Designing a minibinder against a helical patch of a DUF4440 protein

The surface covered by this binder is a mostly helical stretch of a DUF4440 domain-containing protein from Actinomycetes. It offers leucines and a phenylalanine bordered by acidic side chains, followed by a short loop and a helix of mixed charge. The 70-residue binder meets it mainly with its second and third helices and the loop between them.

Target sequence: GPQRREPAPAVAEPAAPSAPAAETVELDLFDDLLTASESDEDVVKRLERELVEPAVRADSARVAALLHPDFEEIGRSGRLWGRDAILEALAEEDAPAAELAVLGTERIGADAILLTARTVDDRGASLRSSLWLRVGGRWRLRFHQGTPEA

Starting binder: NPELEALRRSFVALAISQGFSRATGERLFARLVRHGRANGHTVAEMRRIGTTALLPLAAHRRRRQREERQ

Co-folded model of the target and the binder:
Amino acid sequence: GPQRREPAPAVAEPAAPSAPAAETVELDLFDDLLTASESDEDVVKRLERELVEPAVRADSARVAALLHPDFEEIGRSGRLWGRDAILEALAEEDAPAAELAVLGTERIGADAILLTARTVDDRGASLRSSLWLRVGGRWRLRFHQGTPEA
Amino acid sequence: NPELEALRRSFVALAISQGFSRATGERLFARLVRHGRANGHTVAEMRRIGTTALLPLAAHRRRRQREERQ
Repeated sequence: GPQRREPAPAVAEPAAPSAPAAETVELDLFDDLLTASESDEDVVKRLERELVEPAVRADSARVAALLHPDFEEIGRSGRLWGRDAILEALAEEDAPAAELAVLGTERIGADAILLTARTVDDRGASLRSSLWLRVGGRWRLRFHQGTPEA
Repeated sequence: NPELEALRRSFVALAISQGFSRATGERLFARLVRHGRANGHTVAEMRRIGTTALLPLAAHRRRRQREERQ
């Protein structure tokens, strides 16, 4: 029948979030803005750090997203590894935690950055070089080599 | 760290000038430092990134406040 819940006034004012919840949203937005405010060099440093994290290295999809299709690496033994071989090797790796210190970045082309770094893990220190290329708006690792520090 | 303390003071002052409370400015600074340490940024890089990120945050807050008043 014509039982009507209405008419209530048609307008409900949106509830304001409480002060702690509003600040949390604001702080989380700031985190996103910090990432968006990084220079290309800042982005490449962050991505390099991600690649030494054990949780990332164990996640093939995360690693594959950071590698250039033509990625190559020269390993500690002096062997050249292709992209698929590295992804397979990382899937079986029991990676120790490593600390990474970026030693420098150099823009060598509009879409190319050379990064050098030092890593320290339970096996000792290594000096490493990485070539990052921007492809389709995303930075991807094209080449990597690490050498034990003398 | 004198450089980091100088950054804190200038960053919080900028946040206050943009309408944030001191307490929120300090928490925004804590987020800036956490981000910079996780990414190996120098204090100079943190200053640039933090300043660049703070201004659009302040603008977003002003837009939200205008909308809530209507």

All structures and outcomes here are computed, and none has been measured. Each design makes one or more swaps in the baseline, the best binder so far, and is compared with it.

Design 1. What happens with Arg31Gly/His35Leu/Leu54Tyr? Prediction: a large loss. In the baseline, binder Arg31 forms salt bridges with target Asp28 and Asp31, lies against Leu27 and Phe30, and hydrogen-bonds to the Leu27 backbone. Binder His35 rests on target Leu34 and Glu38, while binder Leu54 is peripheral. The variant has no reliable pose. Removing the arginine is a plausible cause, though the swaps cannot be separated.

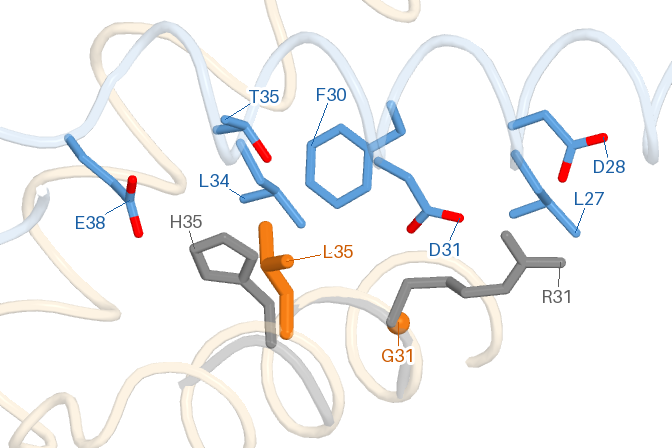
Arg31Gly/His35Leu overlaid on the baseline pose near target Asp28, Phe30, Asp31 and Leu34, with old side chains gray, new ones orange and target residues blue. Only one of the repeated predictions is pictured each time, with dashes for its possible hydrogen bonds; some don't hold up in repeat predictions, and the text doesn't count them.

Design 2. How does Arg27Gln/Gly40Glu/Leu57Met compare? Prediction: it binds worse. Gln27, in the binder's second helix, still touches target Leu27 but gives up the arginine's salt bridge to Glu23. Binder Met57 keeps the leucine's partners, and Glu40 hardly reaches the target. The lost charge pair may matter, but the whole pose also shifts.

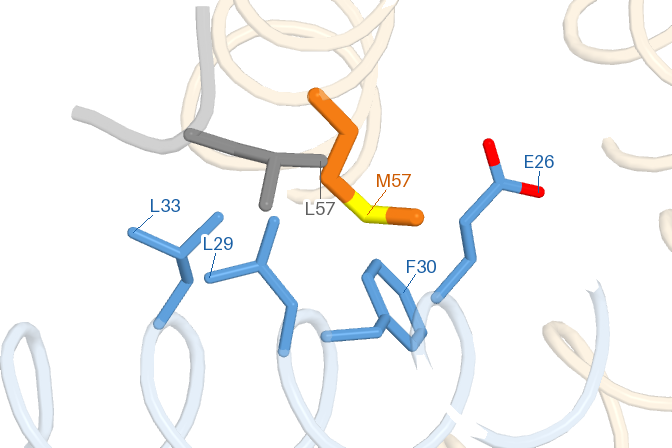
Leu57Met with target Glu26, Leu29, Phe30 and Leu33.

Design 3. What does Leu32Val/Arg48Ile/Arg61Tyr do? Prediction: binding is weaker. The binder's third helix loses salt bridges from Arg48 to target Asp42 and from Arg61 to target Glu26. Binder Ile48 finds no lasting partner. New contacts from binder Val32 to target Phe30, and from binder Tyr61 to target Val25 and the Glu26 backbone, apparently fail to compensate.

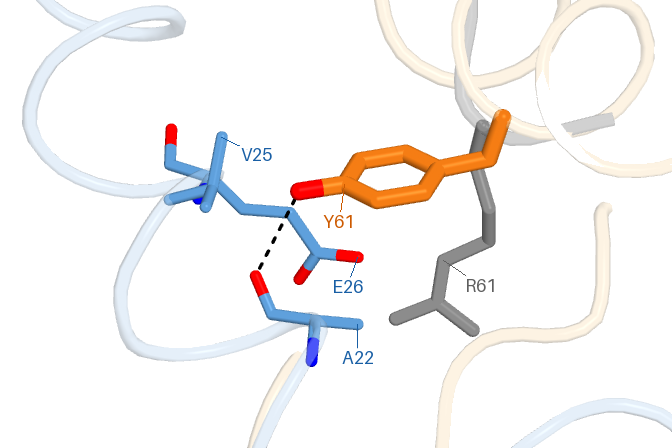
Arg61Tyr near target Val25 and Glu26, with the old binder overlaid on the new pose.

Design 4. Where does His41Phe/Thr52Lys lead? Prediction: a gain. In the binder's loop, Phe41 keeps the histidine's contacts with target Glu38 and Asp42 and adds Lys45. A larger nonpolar ring may suit the carbon stems of these charged side chains. Binder Lys52 sits on target Ser37, as threonine did. Either swap could be responsible, and both enter the baseline.

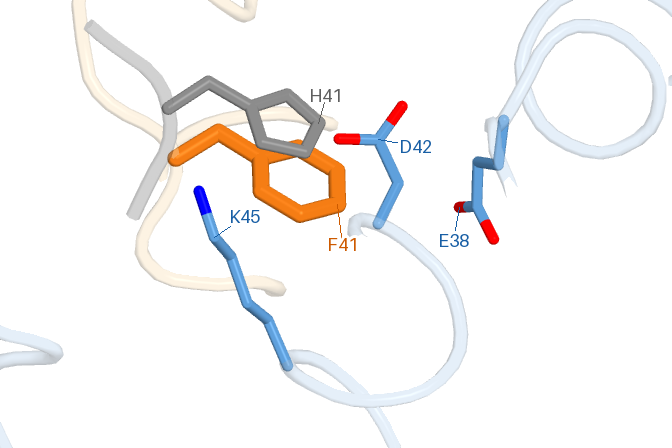
His41Phe with target Glu38, Asp42 and Lys45.

Design 5. What is the effect of Ile49Arg/Lys52Ile? Prediction: reduced affinity. Ile49, in the binder's third helix, fits against target Leu34, Glu38 and Asp42. Arginine trades that packing for a salt bridge to Asp42 and a hydrogen bond to the Ser37 backbone, while binder Ile52 only grazes Ser37. The new polar bonds may be worth less than the close fit they replace.

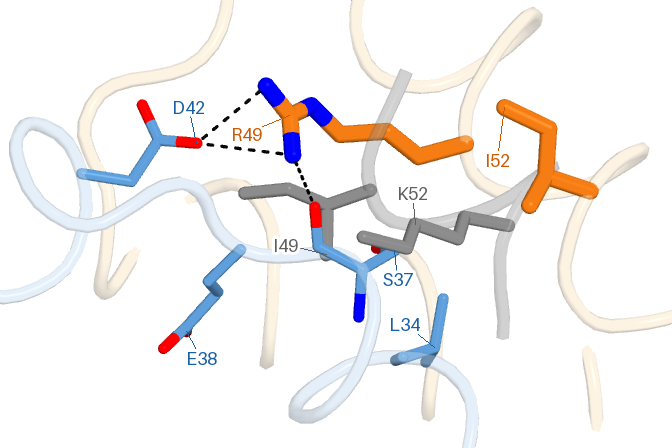
Ile49Arg/Lys52Ile with target Leu34, Ser37, Glu38 and Asp42.

Design 6. How does Phe41Tyr/Lys52Val fare? Prediction: binding is about the same. Binder Tyr41 keeps a ring on target Glu38 and Asp42, exchanges Lys45 for Arg46, and hydrogen-bonds to Glu38 and Arg46. Binder Val52 still touches target Ser37. The added bonds bring no net benefit in this pairing, so the baseline stands.

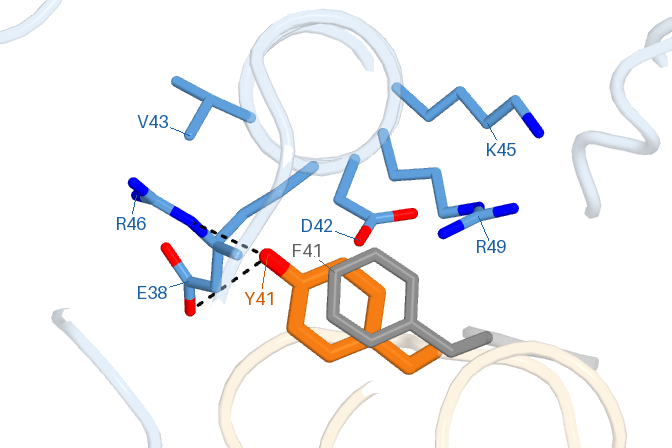
Phe41Tyr with target Glu38, Asp42, Lys45 and Arg46.

Design 7. What comes of Gly40Tyr/Arg48Phe/Lys52Ser? Prediction: a loss. Tyr40 reaches from the binder's loop to target Arg49, Glu50 and Glu53, and binder Ser52 makes a backbone hydrogen bond with target Ser37. However, binder Phe48 cannot pair with target Asp42 as arginine did, and binder Ile49 also loses touch with Asp42. Those losses may outweigh the added surface.

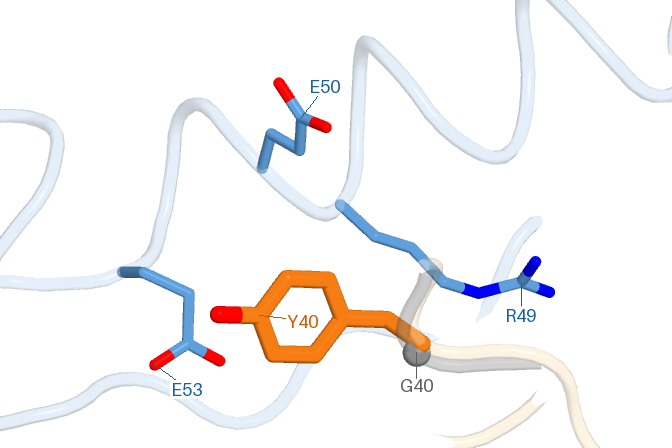
Gly40Tyr near target Arg49, Glu50 and Glu53, with the old binder overlaid on the new pose.

Design 8. What does Ile49His change? Prediction: the design binds worse. Binder His49 hydrogen-bonds to target Ser37 and Asp42 but no longer packs against Leu34, and binder Phe41 loses contact with target Glu38. With a single swap, the cost belongs to this position, which seems to prefer isoleucine's nonpolar bulk to extra hydrogen bonds.

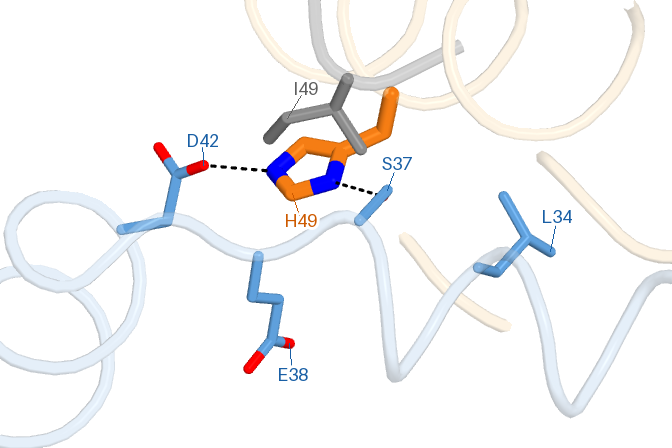
Ile49His with target Leu34, Ser37, Glu38 and Asp42.

Design 9. What follows from Asn39Asp? Prediction: binding is stronger. At the end of the binder's second helix, Asp39 stays against target Arg46, and its backbone hydrogen bond moves from Arg49 to Arg46. Negative charge may suit these arginines, but no salt bridge appears and target Glu38 is unfavorably close, so the contacts only partly explain the result. Asp39 joins the baseline.

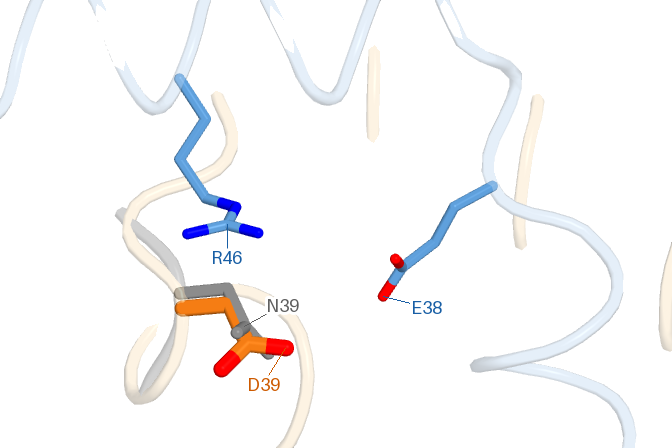
Asn39Asp near target Glu38 and Arg46, with the old binder overlaid on the new pose.

Design 10. How does Asp39Tyr/Pro56Leu/Arg61His perform? Prediction: enhanced affinity. Binder Tyr39 lies against both target Arg46 and Arg49, a pairing aromatic rings often favor, and removes the like charge near Glu38. Binder Leu56 covers target Leu33 as proline did, and may steady the third helix. Binder His61 replaces a salt bridge to target Glu26 with a hydrogen bond. The swaps share the credit and all carry forward.

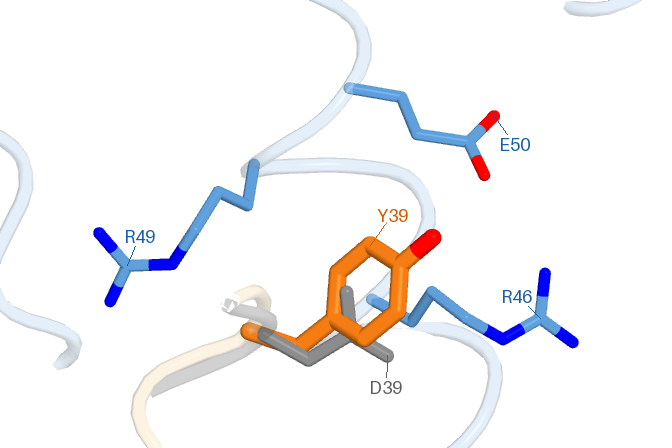
Asp39Tyr near target Arg46, Arg49 and Glu50, with the old binder overlaid on the new pose.

Design 11. What happens with Ala38Asp/Phe41Asp/Arg48His? Prediction: binding is much weaker. Binder Asp41 puts negative charge beside target Glu38 and Asp42, replacing a ring that lay on Asp42 and Lys45. Binder His48 loses the salt bridge to target Asp42, and binder Asp38 makes no stable contact. Repulsion and lost attraction probably add up.

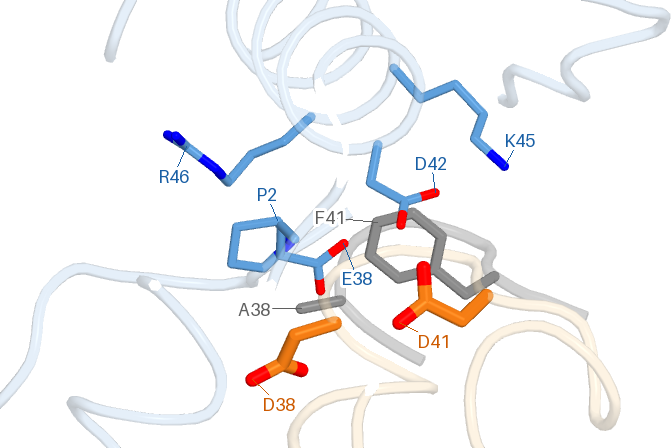
Phe41Asp/Ala38Asp with target Glu38, Asp42, Lys45 and Arg46.

Design 12. Where does Tyr39Asn/Phe41Ser/His61Arg land? Prediction: a large loss. Binder Asn39 keeps a backbone hydrogen bond with target Arg49 but no longer packs against it, and binder Ser41 falls short of target Asp42 and Lys45. Binder Arg61 regains its salt bridge to target Glu26, which seems too little to offset losing both rings.

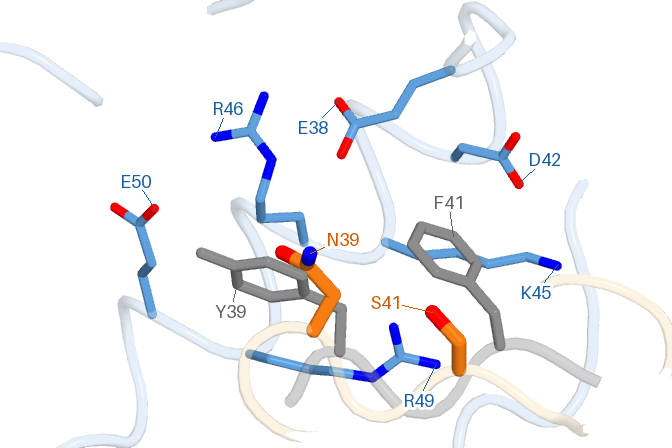
Tyr39Asn/Phe41Ser with target Asp42, Lys45, Arg46 and Arg49.

Design 13. How about Tyr39Asn/Lys52Thr? Prediction: it binds far worse. Binder Asn39 holds on to target Arg46 but loses both the packing and the backbone bond with Arg49. Binder Thr52 touches target Ser37, as lysine did. The visible damage is at position 39, although the threonine may contribute.

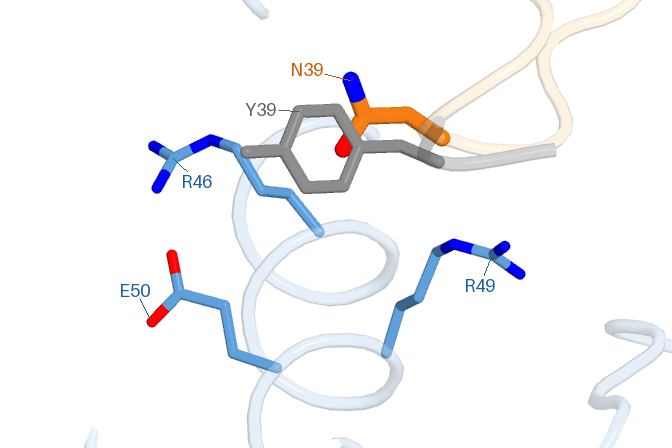
Tyr39Asn with target Arg46, Arg49 and Glu50.

Design 14. What does Arg27Phe/Arg31Met/Ala53Glu do? Prediction: sharply reduced affinity. The binder loses the arginines that pair with target Glu23, Asp28 and Asp31. It also gains a charge where little Ala53 nestles against target Phe30, Leu33 and Leu34. No dependable pose emerges, and any of these swaps could be the reason.

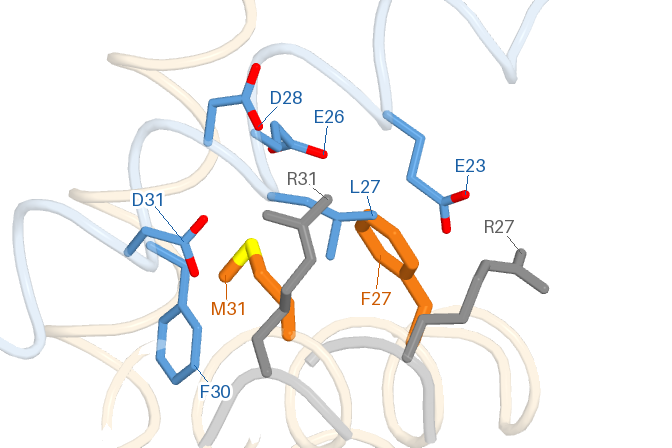
Arg27Phe/Arg31Met overlaid on the baseline pose near target Glu23, Leu27, Asp28 and Asp31.

Design 15. What is the result of Arg48Met/Ile49Val? Prediction: a large drop in affinity. Binder Met48 has no consistent partner, and the smaller Val49 touches target Leu34 and Ser37 but no longer Glu38 or Asp42. Both binder positions thus let go of target Asp42, which likely loosens this end of the third helix.

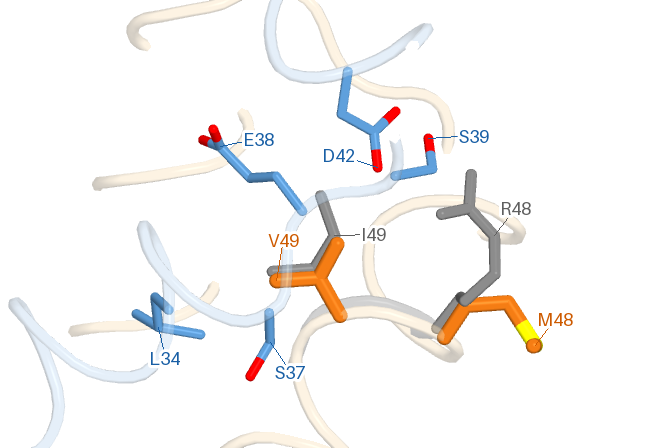
Ile49Val/Arg48Met with target Leu34, Ser37, Glu38 and Asp42.

Design 16. How does His35Gln/Lys52Thr compare? Prediction: much weaker binding. Binder Gln35 remains on target Leu34 but lacks the histidine's hydrogen bond to Glu38, and binder Tyr39 stops packing against target Arg49. Binder Thr52 keeps target Ser37. These modest changes do not fully explain so large an effect.

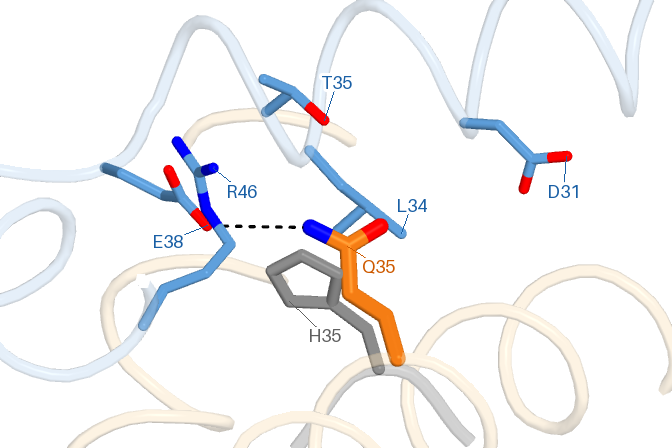
His35Gln with target Asp31, Leu34, Thr35 and Glu38.

Design 17. What comes of Arg48Asp/Ala53Thr? Prediction: the design binds far worse. Reversing the charge at binder position 48 ends the salt bridge to target Asp42. Binder Thr53 keeps alanine's hydrophobic partners and hydrogen-bonds to target Ser37, but its bulk may disturb the fit, since binder Leu56 comes off target Leu33.

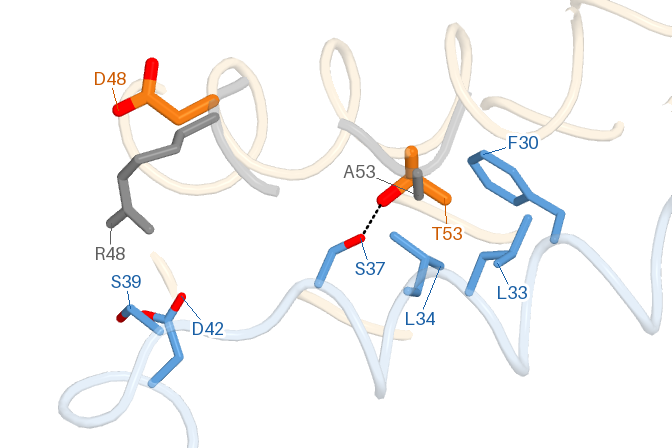
Ala53Thr/Arg48Asp with target Phe30, Leu33, Leu34, Ser37 and Asp42.

Design 18. What happens with Tyr39Asn/Leu56Gln? Prediction: a large loss. Binder Asn39 again leaves target Arg49, while binder Gln56 sets a polar group against the hydrophobic target Leu33. Tyr39Asn has now accompanied large losses with different partner swaps, which points to the tyrosine's value without isolating it.

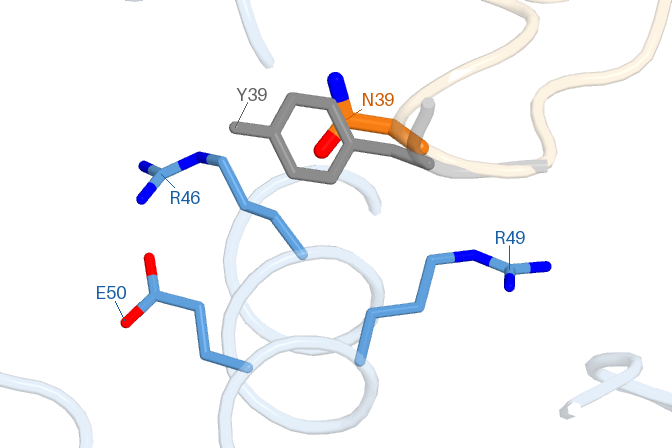
Tyr39Asn with target Arg46, Arg49 and Glu50.

Design 19. What does His61Asn do? Prediction: essentially no change in binding. Near the end of the binder's third helix, asparagine hydrogen-bonds to target Glu26 just as histidine does. Either donor appears adequate, and the baseline keeps His61.

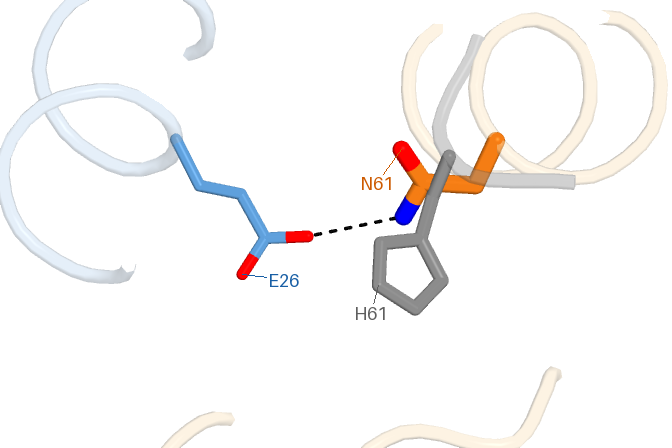
His61Asn with target Glu26.

The best binder overall is design 10, which is predicted to bind far better than the start. It carries Asn39Tyr/His41Phe/Thr52Lys/Pro56Leu/Arg61His.

Final binder: NPELEALRRSFVALAISQGFSRATGERLFARLVRHGRAYGFTVAEMRRIGTKALLLLAAHHRRRQREERQ

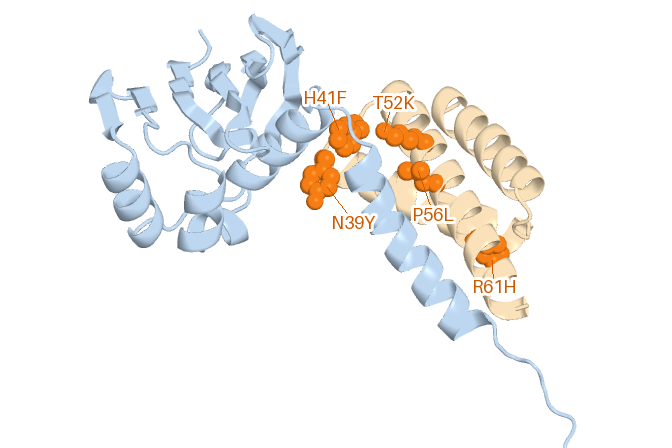
The final complex, with the target pale blue, the binder pale orange and side chains that differ from the start as orange spheres.

For this target, the predictions favor a nonpolar center edged with positive charge. Binder Phe11, Leu28, Ala53, Leu56 and Leu57 cover the patch formed by target Leu27, Leu29, Phe30, Leu33 and Leu34, with position 53 apparently best kept small. Binder Ile49 links target Leu34 to Glu38 and Asp42, and even on its own, histidine there is predicted to bind worse. Around this center, binder Arg27, Arg31 and Arg48 pair with target Glu23, Asp28, Asp31 and Asp42. Every design removing one of these arginines is a predicted loss, though always alongside other swaps.

Near the binder's loop, the predictions favor aromatic rings: tyrosine at 39 against target Arg46 and Arg49, and phenylalanine or perhaps tyrosine at 41 over target Asp42. They also support keeping binder His35 beside target Glu38 and a hydrogen-bond donor at binder position 61 for target Glu26. The role of binder Lys52 is less clear. They argue against acidic side chains at binder positions 41 and 48, against shrinking the rings, and against trading snug nonpolar packing for extra polar bonds.